The target is L-rhamnose 1-epimerase from Actinomycetes. The site is a largely helical surface, bordered by loops, beside a hydrophobic pocket lined partly by strands.

Target sequence: MRRAGAVIGLRGSAIAEYERYHREVWPDVLAAISAAGIRTYSIYRYGTLLFSYWEYEGTDYEGDLAALDLIPACIEWNALMATLQAPVDGAEQARWLPLPEVFHLDGLRD

The binder is an antibody Fv with a heavy chain (HC) and a light chain (LC). Numbering is sequential along each chain, and residues without an HC or LC label belong to the target.

Starting design: VH: QVQLVQSGAEVKKPGSSVKVSCEASGVPPSVLLISWVRQAPGQGLEWMGGIFRLKGTTNYAQKFQGRVTITADGLTSTVYMELSRLRSEDTAVYFCARLMFGMFGPSPAFNIWGQGTMVTVSA VL: DIQMTQSPSSLSASVGDRVTITCRASQSIDDELNWYQQKPGKAPSLLIFSAKNLGSGVPSRFSGSGSGTDFTLTISSLQPEDFATYYCQQSDSDPWTFGQGTKVEIK

All structures and outcomes here are computed rather than measured, so real binding may differ. Each design is built on the running best and compared with it.

Problem: What does HC S30D+V31T do in CDR-H1?

Solution: The pair is predicted to strengthen binding, and this design becomes the running best. HC T31 rests against A79 and L80 as the valine did, while HC D30 only grazes T83, like the serine. These nearly unchanged contacts do not explain the gain, and neither mutation can be credited alone.

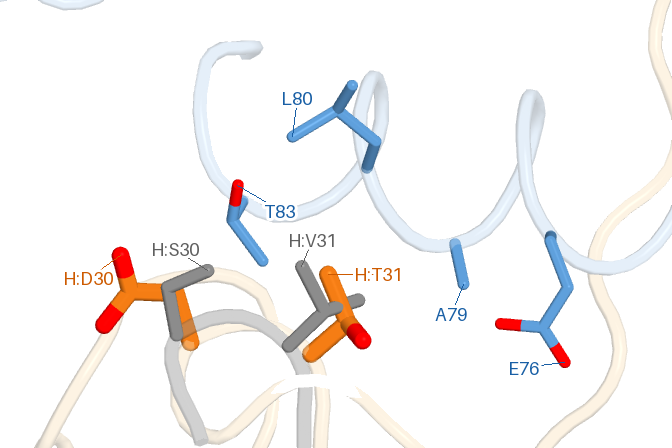
HC S30D+V31T is shown near target E76, A79, L80 and T83, with old side chains in gray, new ones in orange and target residues in blue. The close-ups each come from a single predicted structure, whose polar contacts are dashed; a bond that most other predictions lack is treated as absent in the text.

Problem: How does LC K52Y in CDR-L2 fare?

Solution: It is predicted to weaken binding. LC K52 forms a salt bridge with E62, whereas the uncharged tyrosine just brushes that glutamate. Losing the charge pair is the likely cost.

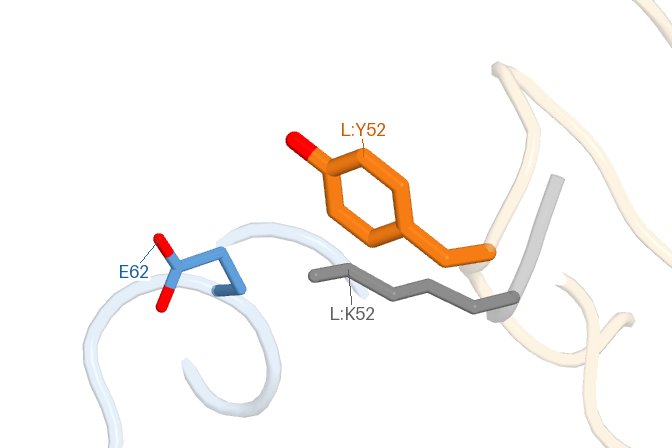
LC K52Y is shown with target E62.

Problem: What happens with HC F104Q in CDR-H3?

Solution: The mutation is predicted to destabilize the complex severely. HC F104 fills the pocket formed by I38, Y41, W54, L65 and L68. Glutamine keeps only W54 of these, and its backbone hydrogen bonds to that of W96. Neighboring HC M103 also trades C74 and N78 for W54, suggesting that the loop shifts without its nonpolar anchor.

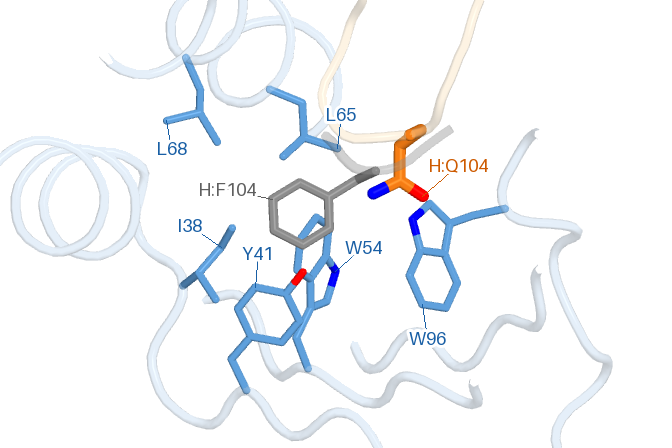
HC F104Q is shown with target I38, Y41, W54, L65, L68 and W96.

Problem: What is the effect of HC F101Y+P106V, both in CDR-H3?

Solution: Predicted binding is essentially unchanged, so the running best stays. HC Y101 keeps the backbone hydrogen bond to N78 and the contact with A82, though it no longer nestles against N78. HC V106 skims D69 as proline did. Both substitutions appear tolerated, at least together.

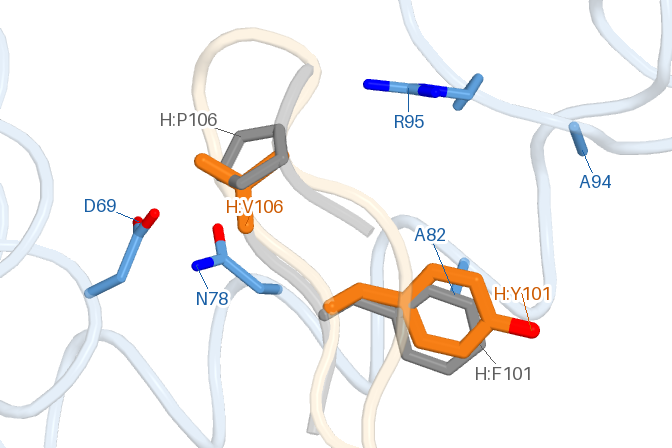
HC F101Y+P106V is shown with target D69, N78, A82, A94 and R95.

Problem: How does HC F104L compare with the running best?

Solution: It is predicted to weaken binding greatly. Like glutamine, leucine holds on to W54 alone among the pocket residues and makes a backbone hydrogen bond with W96, while HC M103 again leaves C74 and N78. Hydrophobicity by itself seems insufficient: the pocket probably needs the size and flat shape of the phenyl ring.

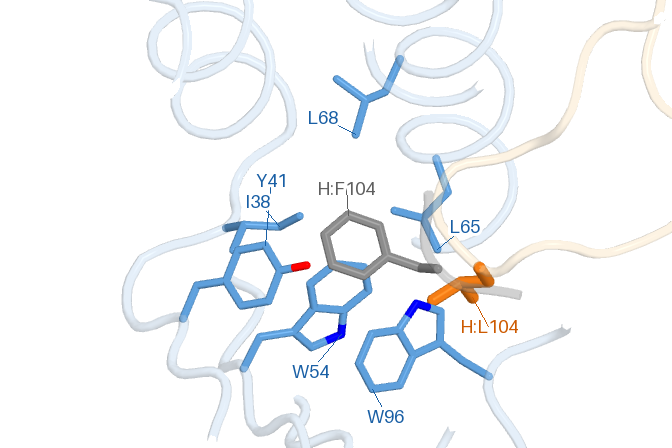
HC F104L is shown with target I38, Y41, W54, L65, L68 and W96.

Problem: What follows from HC D30N in CDR-H1?

Solution: The complex is predicted to be about as stable as before, and the mutation is not kept. Asparagine grazes T83 just as aspartate does, and a hydrogen bond from LC S93 to E92 disappears elsewhere. The negative charge at HC 30 is therefore unlikely to explain the earlier gain.

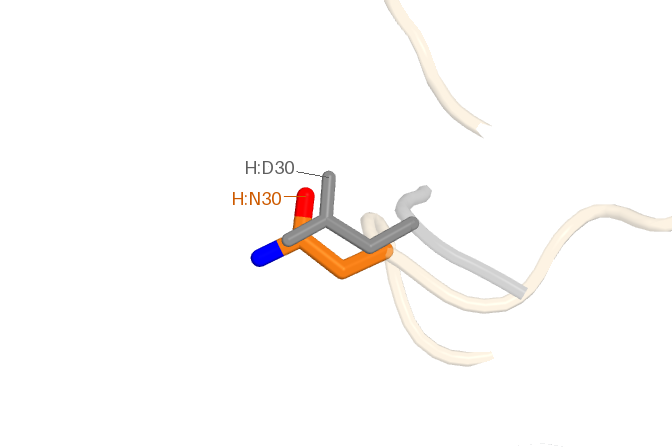
HC D30N is shown, with no target residue near enough to be drawn.

Problem: What does HC L33I+R53Q, spanning CDR-H1 and CDR-H2, do?

Solution: Together these mutations are predicted to destabilize the complex. HC L33 lies against A79, but isoleucine meets T83 instead. HC R53 lightly contacts A82 and T83, while glutamine finds no lasting partner. HC K55 also comes close to R11, pairing like charges. Any of these changes could contribute.

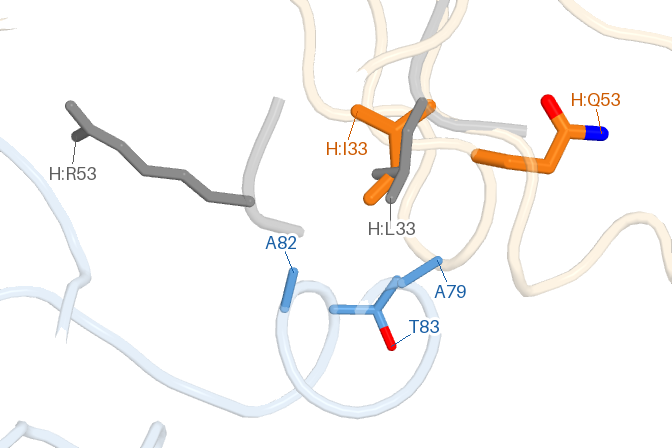
HC L33I+R53Q is shown with target A79, A82 and T83, with the old binder overlaid on the new pose.

Problem: How does HC P106Q in CDR-H3 turn out?

Solution: This design is predicted to stabilize the complex and becomes the running best. Proline only skims D69, whereas the longer, polar glutamine lightly reaches L65, D69 and R95. HC R53 also settles against R11. Glutamine may suit this partly charged rim, although such light contacts explain little. Since valine brought no gain alongside HC F101Y, simply removing proline may not be enough.

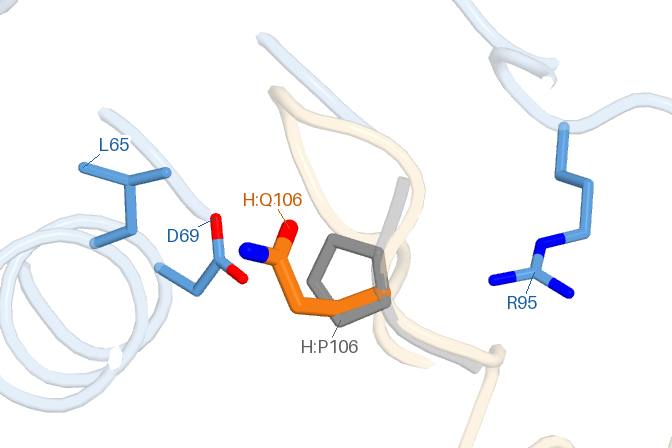
HC P106Q is shown with target L65, D69 and R95.

Problem: What comes of LC E32F in CDR-L1?

Solution: It makes little difference to predicted binding and is not carried forward. Phenylalanine still leans on R95 but cannot form the glutamate's salt bridge. The LC D31 bridge to R95 and the LC D94 hydrogen bond to Q93 also go, while HC Q106 gains a hydrogen bond to D69. That bond, or an aromatic ring against arginine, may offset the losses.

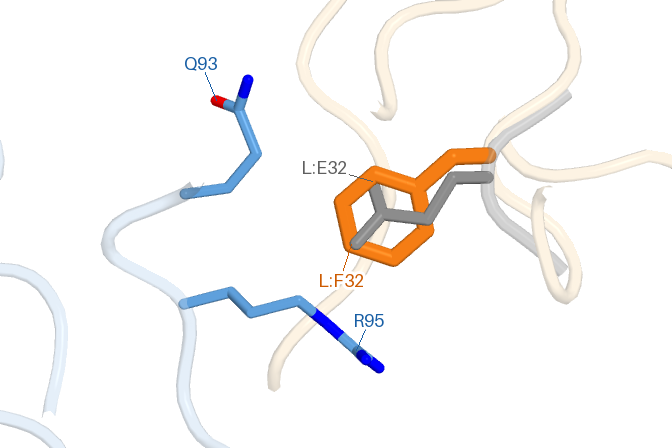
LC E32F is shown with target Q93 and R95.

Problem: What happens with HC M100R+M103F in CDR-H3?

Solution: The pair is predicted to weaken binding sharply. HC M100 covers L70 and I75, but arginine retains only I75 and brings a charge to a nonpolar patch. HC F103 keeps methionine's contacts with I33, C74 and N78 and its backbone hydrogen bond to D69, and adds V29, L68 and W77. However, HC F101 loses its backbone hydrogen bond to N78. The charge, the added bulk or both may be responsible.

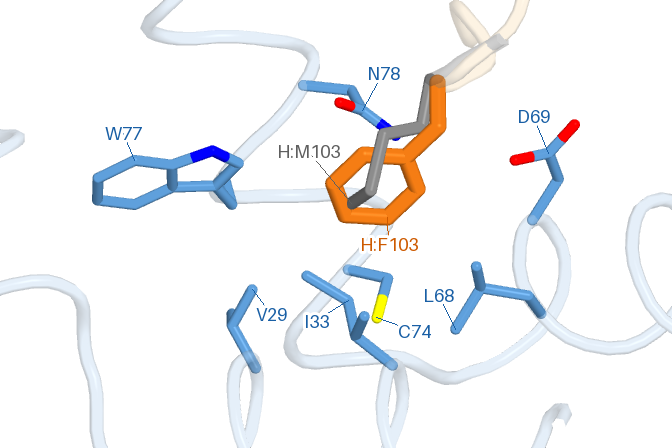
HC M103F is shown with target V29, I33, L68, D69, C74, W77 and N78.

Problem: What does HC F101I+M103F do in the same loop?

Solution: It is predicted to destabilize the complex. HC I101 preserves the backbone hydrogen bond to N78 but loses phenylalanine's contact with A82. HC F103 again reaches further than methionine, to V29, L68 and W77, and LC D31 loses its salt bridge to R95. Broader contact at HC 103 does not ensure a better design, though the phenylalanine is never tested alone.

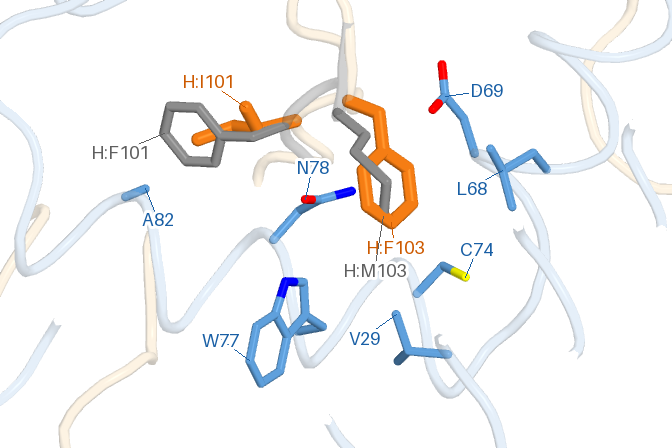
HC F101I+M103F is shown with target V29, L68, D69, C74, W77, N78 and A82.

Problem: How does LC N53H+S93T, in CDR-L2 and CDR-L3, fare?

Solution: Predicted binding stays about level, and the running best stands. LC H53 adds E62 to the asparagine's contact with A66, and LC T93 sits more firmly against E92 than serine does. Meanwhile HC M100 loses I75 and HC R53 loses R11, so gains and losses may cancel.

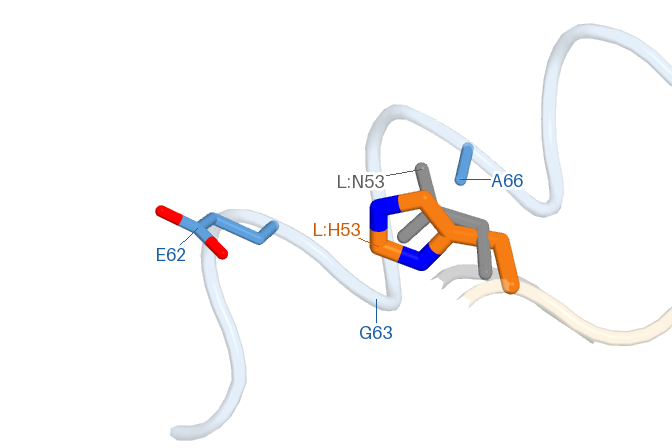
LC N53H is shown with target E62, G63 and A66.

Problem: What is the effect of HC T57E in CDR-H2?

Solution: The mutation leaves the predicted stability of the complex about the same and is not kept. Threonine has no persistent target contact, while glutamate forms a salt bridge with R11. Elsewhere, LC D94 loses a backbone hydrogen bond to E92. A surface charge pair may add little, because both partners must give up favorable contact with water.

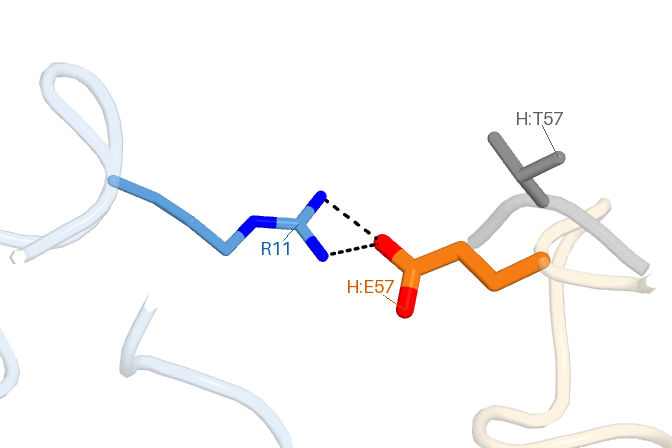
HC T57E is shown with target R11, with the old binder overlaid on the new pose.

Problem: What follows from HC F104N+G105L in CDR-H3?

Solution: This design is predicted to weaken binding substantially. The small, polar asparagine contacts W54 but abandons the rest of the pocket. HC L105 meets P98 and lacks the glycine's backbone hydrogen bond to R95. The single mutations at HC 104 suggest that losing the phenyl ring could suffice, leaving the effect of HC G105L uncertain.

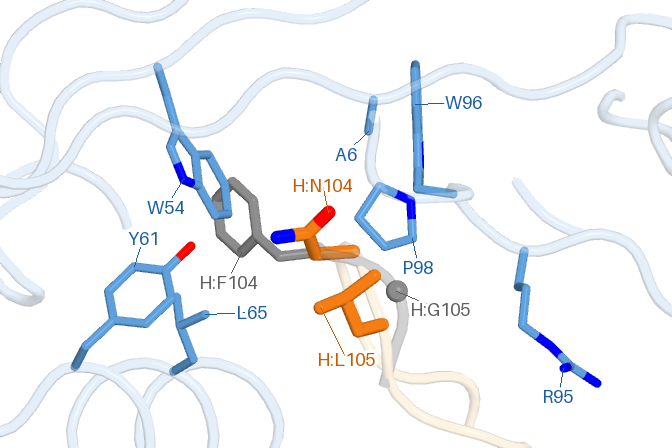
HC F104N+G105L is shown with target A6, W54, Y61, L65, R95, W96 and P98.

Problem: How does HC G26N+F104H, in CDR-H1 and CDR-H3, compare?

Solution: It is predicted to destabilize the complex strongly. Neither residue at HC 26 makes lasting contact with the target. HC H104 hydrogen bonds to target S52 and stays against W54, but gives up I38, Y41, L65 and L68. Although aromatic, histidine is smaller and more polar than phenylalanine, which probably accounts for the loss.

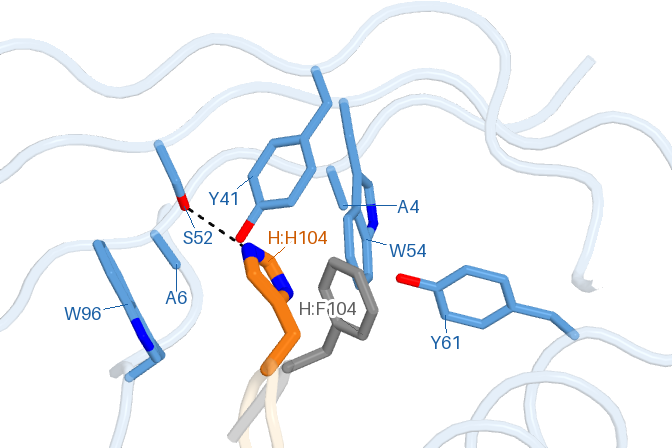
HC F104H is shown with target A4, A6, Y41, S52, W54, Y61 and W96.

Problem: What does HC R98K+LC K52S, in CDR-H3 and CDR-L2, do?

Solution: The combination is predicted to weaken binding. HC K98 maintains the arginine's salt bridge with E76, but LC S52 is short and uncharged and loses E62. This echoes LC K52Y and points to the missing charge pair. HC M100 also slips off I75, and a cost from HC R98K cannot be excluded.

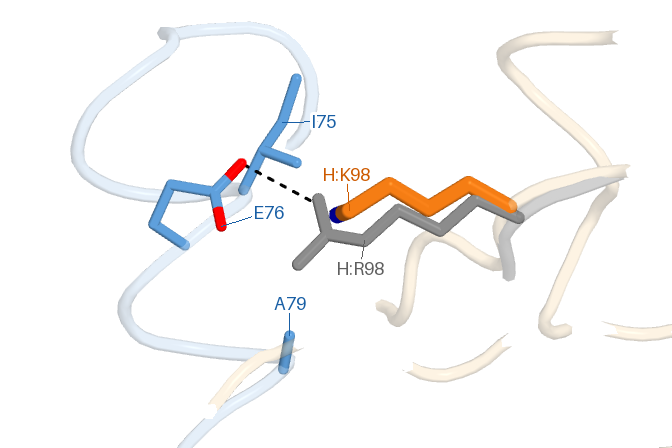
HC R98K is shown with target I75, E76 and A79.

The best design overall carries HC S30D+V31T+P106Q. It is predicted to bind far more strongly than the starting design, and its interface is modelled with confidence.

Final design: VH: QVQLVQSGAEVKKPGSSVKVSCEASGVPPDTLLISWVRQAPGQGLEWMGGIFRLKGTTNYAQKFQGRVTITADGLTSTVYMELSRLRSEDTAVYFCARLMFGMFGQSPAFNIWGQGTMVTVSA VL: DIQMTQSPSSLSASVGDRVTITCRASQSIDDELNWYQQKPGKAPSLLIFSAKNLGSGVPSRFSGSGSGTDFTLTISSLQPEDFATYYCQQSDSDPWTFGQGTKVEIK

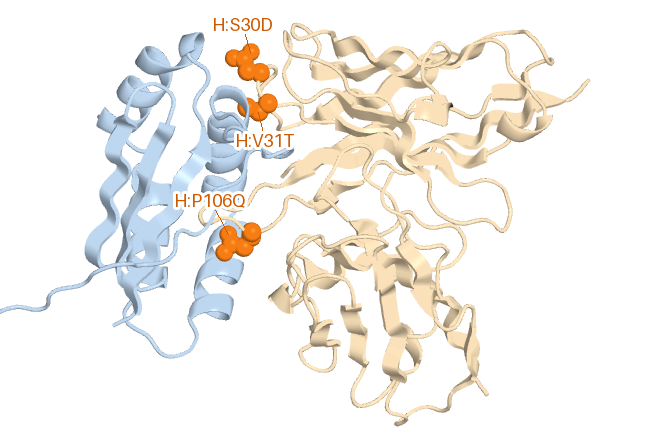
The final complex is shown with the target in pale blue, the binder in pale orange and the side chains that differ from the start as orange spheres.

Above all, the predictions favor phenylalanine at HC 104, filling the pocket of I38, Y41, W54, L65 and L68. Around it, they favor keeping methionine at HC 100 over L70 and I75, methionine at HC 103 beside I33, C74 and N78, and an aromatic residue at HC 101 near A82. Backbone hydrogen bonds from this loop to D69, N78 and R95 complete the modelled core.

At the rim, they favor lysine at LC 52 opposite E62 and glutamine at HC 106, along with threonine at HC 31 paired with aspartate or asparagine at HC 30. The best design also keeps HC R98 opposite E76, HC L33 and HC R53 along the helix bearing A79 and T83, and acidic LC residues by R95, although LC 32 tolerates phenylalanine.

The predictions argue against smaller or polar residues at HC 104 and against removing the positive charge at LC 52. More tentatively, they disfavor charge at HC 100 and extra bulk at HC 103. An added contact or salt bridge at the edge is not, by itself, expected to strengthen binding.